The target is a bacterial ACT domain-containing protein.

Target sequence: MMGRKEVSTMKELRFTVKNQPGTLAKVAAALGEERVNIDGIAGVGVEDSGLIRLVTDNPGKARRVLQNLALDFEESEALVIDIPNHPGELTALLDRFANDGINVESCYAGVERNKLVLTVDDIALAKQILRIA

Starting minibinder sequence: SKKPNWSFIQKPPPFFPELLEEILELQKKQLEAQGNEILDVEYQTKKDPDGEDFIVVTIYFRPKPKN

The structures and binding effects described here may be plausible, but all are computed rather than measured.

The first trial puts leucine in place of the binder's Phe61, and the result is inferior by the score to the starting design, our baseline. Phe61, on the third strand, rests against target Val44 and Val46. Leucine is also hydrophobic but may be too small to cover these valines. The variant cannot be placed reliably on the target, so this is an inference from the old contacts.

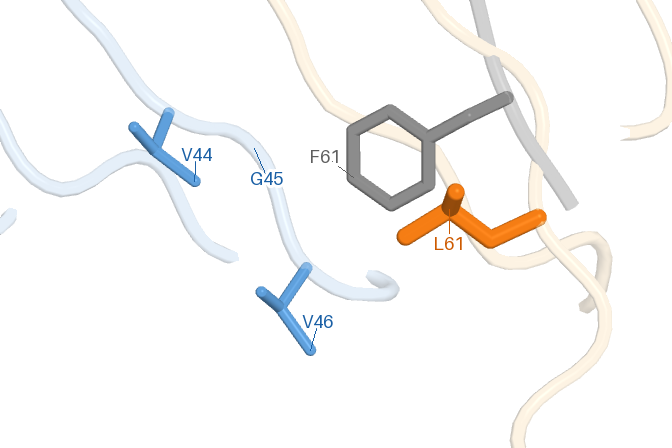
Leucine (orange, the new side chain) in place of Phe61 (gray, the old), with target Val44, Gly45 and Val46 in blue. The close-ups each come from a single predicted structure, whose polar contacts are dashed; only those that persist from model to model count as bonds in the text.

Leucine in place of Ile9, on the binder's first strand, is predicted to weaken binding. Ile9 lies against target Leu24 and Ile41, and its backbone hydrogen bonds to that of Ile41. No dependable pose emerges for the variant. Since the two side chains are isomers, shape probably matters here: isoleucine branches next to the backbone, which tends to suit a strand.

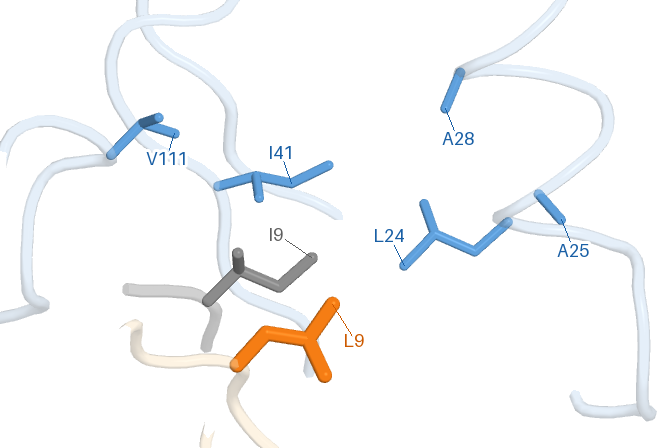
Leucine in place of Ile9, near target Leu24, Ala25, Ala28, Ile41 and Val111.

With valine in place of Ser7, on the same strand, the design is inferior by the score. Ser7 pairs backbone to backbone with target Gly43. Valine could in principle keep that bond, but the variant's position is uncertain. A bulkier side chain may fit poorly where the two strands meet.

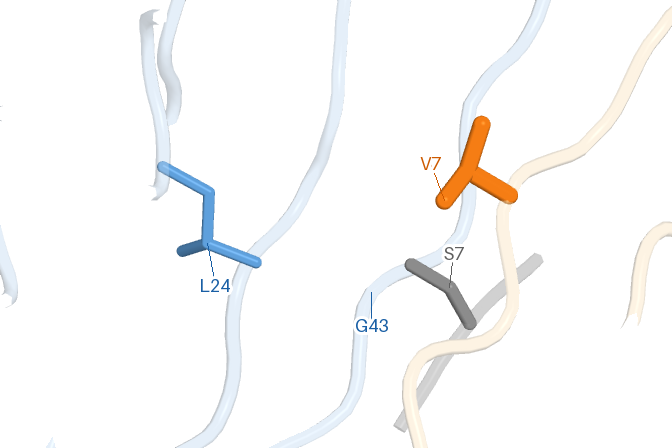
Valine in place of Ser7, beside target Leu24 and Gly43.

Lysine in place of Ser7 is also expected to weaken binding. Again there is no trustworthy pose to show what becomes of the bond to target Gly43. Valine and lysine differ in chemistry but are both larger than serine, which suggests limited room in this arrangement.

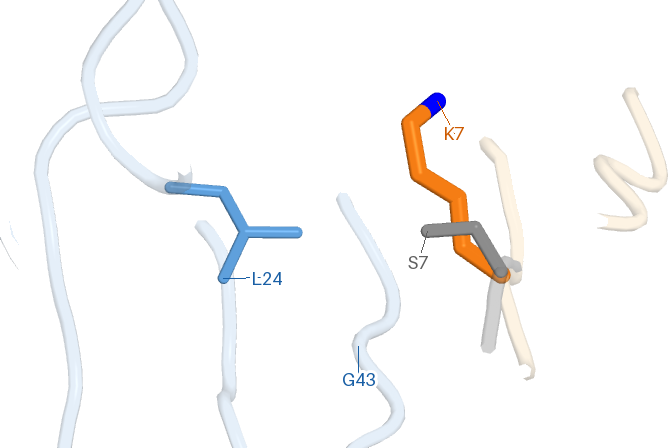
Lysine in place of Ser7, beside target Leu24 and Gly43.

The next trial combines histidine in place of Asn5, aspartate in place of Phe8 and phenylalanine in place of Lys11. It is inferior by the score, so the starting design remains the baseline. All three sit on the first strand. Asn5 pairs with the backbone of target Gly45, and Phe8 contacts target Ala42 and Ala109. Lys11 pairs with the backbone of target Val111 and forms a salt bridge with target Glu112. Putting a charge against the alanines or removing the salt bridge could each be costly, but the variant has no reliable pose and the effects cannot be separated.

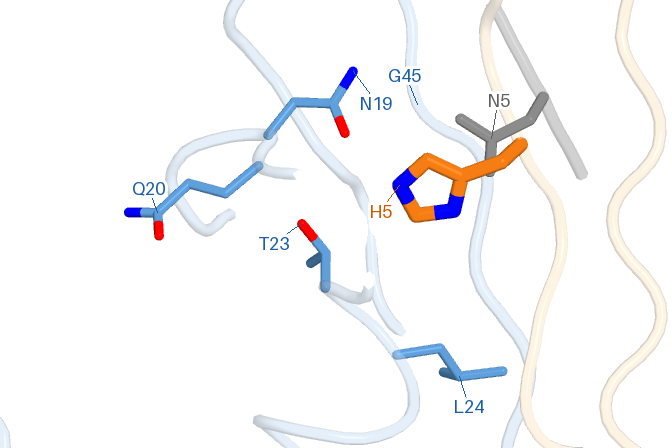
Histidine in place of Asn5, with the variant laid onto the baseline's pose near target Asn19, Gln20, Thr23, Leu24 and Gly45.

Aspartate in place of Phe16, in the loop leading to the binder's first helix, is predicted to strengthen binding greatly and becomes the baseline. Phe16 lies against target Asn85 and Asn114, whereas aspartate only grazes target Arg113. Meanwhile binder Phe15 gains contact with target Ala109 and Asn114, and binder Pro49 with target Ala29, though binder Lys11 no longer rests on target Glu112. Aspartate itself touches so little that the benefit may come from removing a large hydrophobic ring from polar surroundings and letting its neighbor settle in.

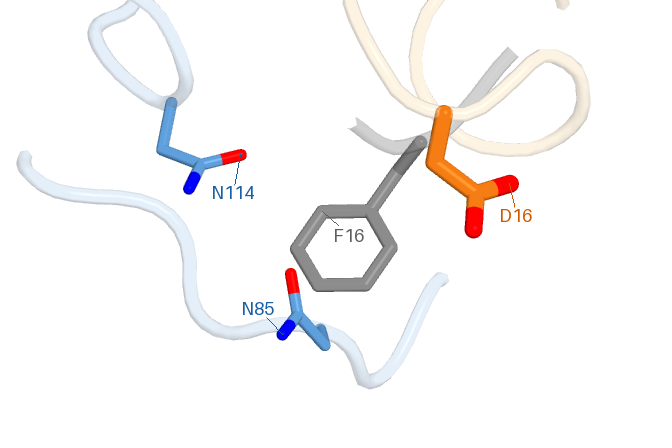
Aspartate in place of Phe16, with target Asn85 and Asn114.

In the same loop, aspartate in place of Pro14 is inferior by the score and is not kept. Proline only brushes target Arg113, while aspartate makes fuller contact, and binder Trp6 reaches target Cys107. However, binder Phe15 loses its contacts with target Ala109, Arg113 and Asn114. On this baseline, dislodging the neighboring ring appears to outweigh bringing an acid up to an arginine.

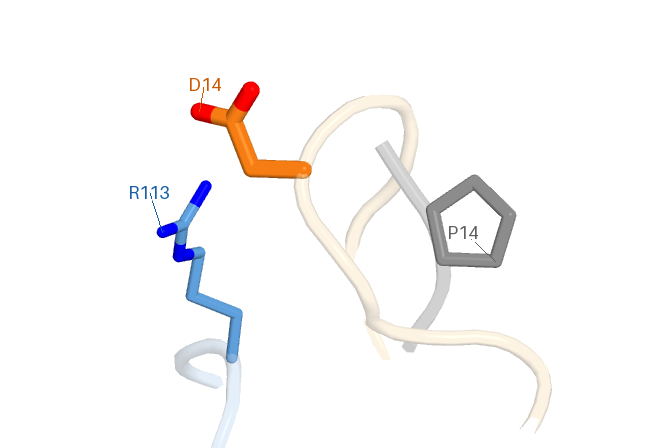
Aspartate in place of Pro14 beside target Arg113, with the old binder laid onto the new pose.

Phenylalanine in place of Lys46, on the binder's second strand, is predicted to weaken binding sharply. Both side chains contact target Ala25, so the ring finds no new partner. Elsewhere binder Glu22 gains hydrogen bonds to target Thr91, but binder Phe8, Phe15 and Glu22 lose contact with target Tyr108, Ala109 and Pro87, respectively. These distant losses may contribute, as the local contact does not explain so large a drop.

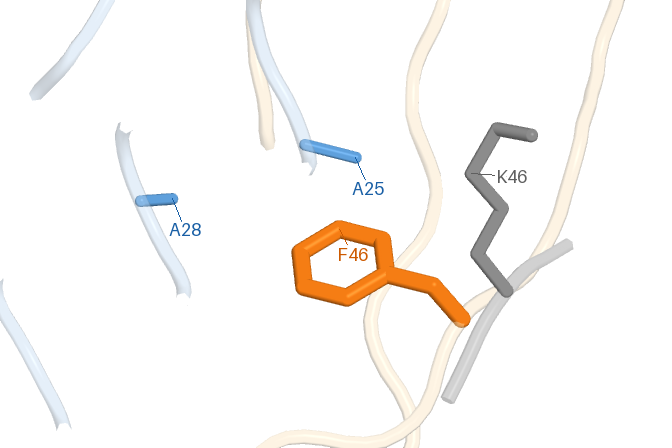
Phenylalanine in place of Lys46, near target Ala25 and Ala28.

The next trial combines aspartate in place of Asn5, alanine in place of Lys11 and tyrosine in place of Phe15. It is superior by the score, and all three mutations enter the baseline. Residue 5 trades its backbone pairing with target Gly45 for contact with target Val46 and a hydrogen bond to the backbone of target Glu47. Ala11 gives up lysine's hold on target Val111 and only skims target Ala109. Tyr15 keeps the ring's contacts with target Ala109, Arg113 and Lys115, exchanges Asn114 for Glu112, and hydrogen bonds to the Lys115 backbone, which phenylalanine's side chain cannot do.

The pose also shifts. Binder Trp6 leaves target Ala42 and Tyr108, hydrogen bonds to target Asn19 and takes over the pairing with Gly45, while binder Ser7 loses its bond to target Gly43. The first strand thus appears to slide by one residue. The new register and the tyrosine hydroxyl may both help, but no single mutation can take the credit.

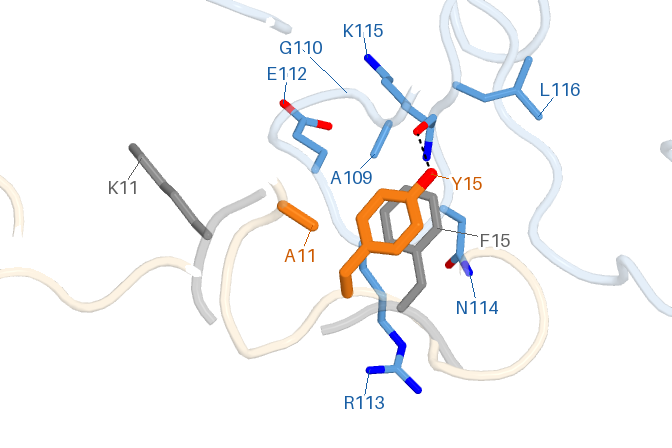
Tyrosine in place of Phe15 and alanine in place of Lys11, with target residues including Ala109, Glu112, Arg113 and Lys115.

Arginine in place of the binder's Tyr15 is far inferior by the score. It removes the ring that lies among target Ala109, Glu112, Arg113 and Lys115, along with its hydroxyl, and the variant finds no convincing pose. A flexible, positive side chain is probably a poor substitute beside the target's own arginine and lysine.

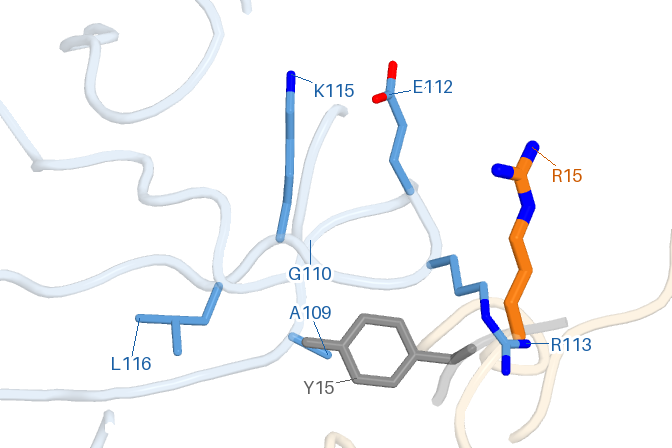
Arginine in place of Tyr15, with the variant laid onto the baseline's pose near target Ala109, Glu112, Arg113 and Lys115.

Glutamine in place of Phe8, tryptophan in place of Pro14 and phenylalanine in place of Glu18 are together predicted to weaken binding greatly. In the baseline, Phe8 contacts target Leu24, Ala42 and Gly43 and now pairs with the Gly43 backbone. The backbone of Pro14 hydrogen bonds to target Arg113, and Glu18, on the helix, touches target His86. Polar glutamine may suit the nonpolar patch poorly, but with three mutations and no dependable pose, the cause stays open.

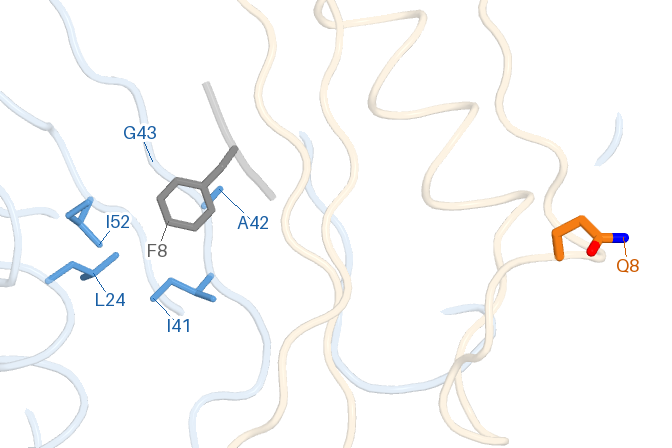
Glutamine in place of Phe8, with the variant laid onto the baseline's pose near target Leu24, Ile41, Ala42, Gly43 and Ile52.

Aspartate in place of Pro14 is tried again, now on the baseline carrying Tyr15. This time it is predicted to strengthen binding and is carried forward. Residue 14 keeps its backbone hydrogen bond to target Arg113, and the gains lie elsewhere: binder Phe8 reaches target Ile41, binder Glu18 meets target Pro87, and binder Glu22 hydrogen bonds to the backbone of target Gly88. In the shifted pose, releasing proline's constraint may let strand and helix seat more closely. The same mutation can therefore have opposite predicted effects in different backgrounds.

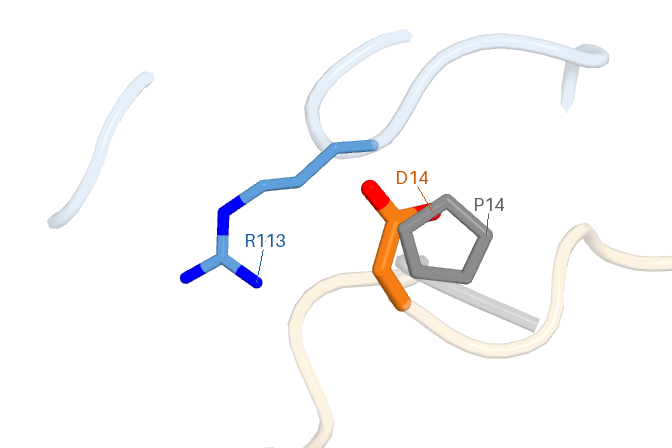
Aspartate in place of Pro14, beside target Arg113.

Restoring asparagine in place of Asp5 leaves predicted binding about the same, and the baseline keeps aspartate. Both residues contact target Val46 and hydrogen bond to the backbone of target Glu47, so the charge seems unnecessary. An added contact between binder Ile23 and target Leu116 brings no clear benefit.

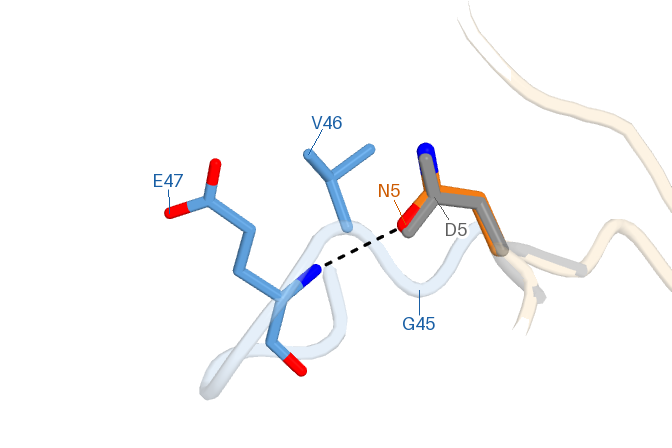
Asparagine in place of Asp5, with target Gly45, Val46 and Glu47.

Glutamate in place of Asp14 is roughly level with the baseline by the score and is not adopted. The hydrogen bond to target Arg113 persists, although binder Glu18 loses contact with target Pro87. That bond comes from the binder's backbone, which may explain why side-chain length matters little.

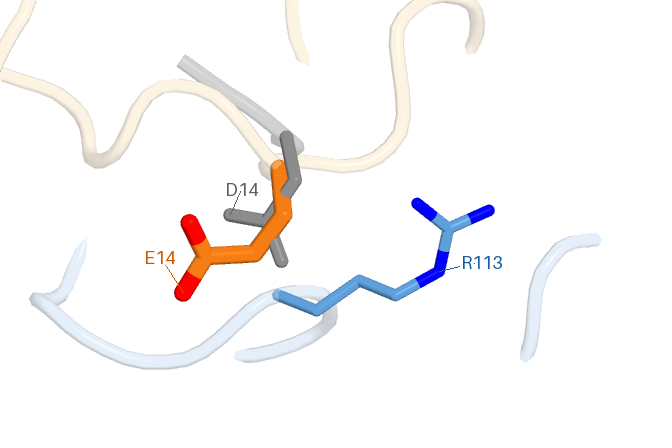
Glutamate in place of Asp14, beside target Arg113.

With histidine in place of Asp16, predicted binding is essentially unchanged, and the baseline stands. Histidine keeps the backbone pairing with target Arg113 but leans on target Asn85 instead, forming a hydrogen bond there. Position 16 thus seems to accept different polar residues without requiring a negative charge.

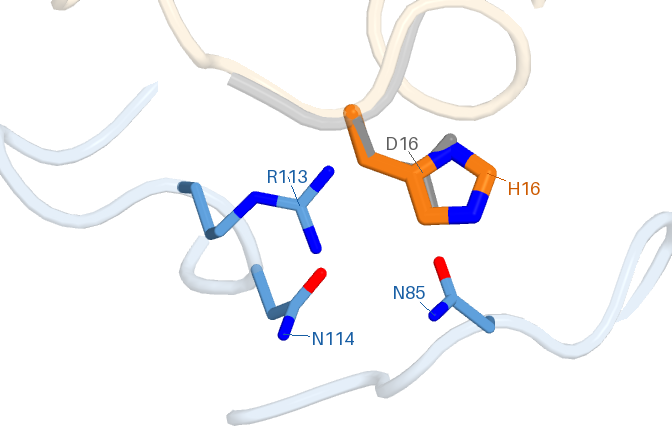
Histidine in place of Asp16, with target Asn85, Arg113 and Asn114.

Aspartate in place of Glu18, on the binder's helix, is comparable by the score, so glutamate stays. The shorter side chain scarcely reaches target Pro87, against which glutamate rests, suggesting that this contact contributes little.

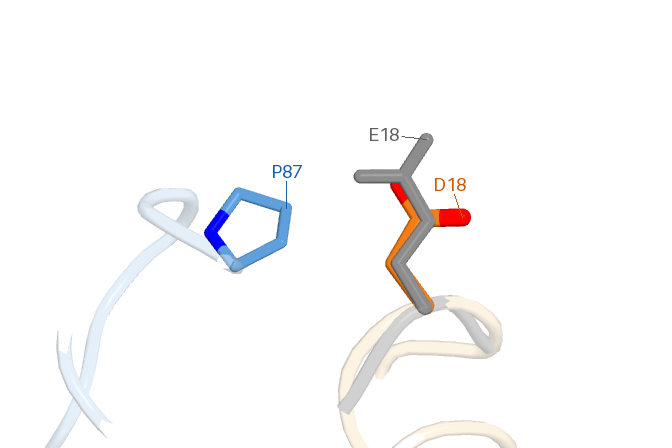
Aspartate in place of Glu18, beside target Pro87.

The best design overall carries aspartate in place of Asn5, Pro14 and Phe16, alanine in place of Lys11 and tyrosine in place of Phe15. It is far superior to the start by the score, and its interface is predicted with confidence.

Final sequence: SKKPDWSFIQAPPDYDPELLEEILELQKKQLEAQGNEILDVEYQTKKDPDGEDFIVVTIYFRPKPKN

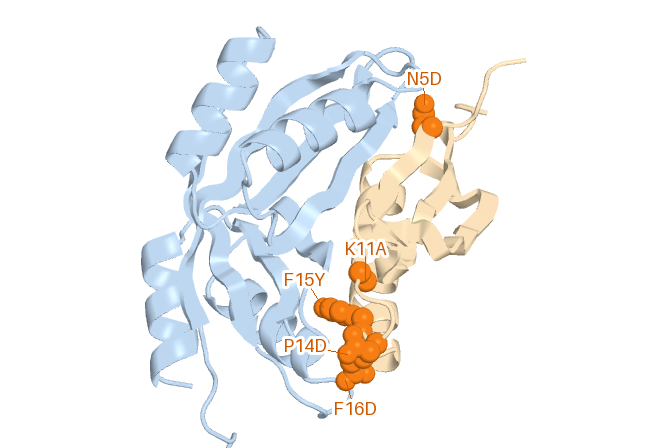
The whole final complex, with the target pale blue, the binder pale orange and the side chains that differ from the start as orange spheres.

The predictions favor a binder that meets this target with a strand, a loop and a helix. On the strand, binder Trp6, Phe8 and Gln10 pair with the backbones of target Gly45, Gly43 and Ile41. Large hydrophobic side chains cover the nearby target surface, with Trp6 on Val44, Phe8 on Leu24 and Ile41, Ile9 on Tyr108, and the third strand's Phe61 on Val46. In the loop, the predictions favor an aromatic ring at position 15, where tyrosine also bonds to the backbone of target Lys115, and a polar residue at 16. Either acidic residue serves at 14 in the final pose.

On the helix, binder Leu19, Ile23 and Leu26 cover target Leu116, Ala109, Cys107 and Leu94, while binder Glu22, Gln27 and Gln30 hydrogen bond to the target's backbone, although no trial tests these positions. Positions 5 and 18 tolerate conservative polar changes. The predictions argue against arginine at 15 and phenylalanine at 16 or 46 and, at least in the starting pose, against leucine at 9 or 61 and valine or lysine at 7.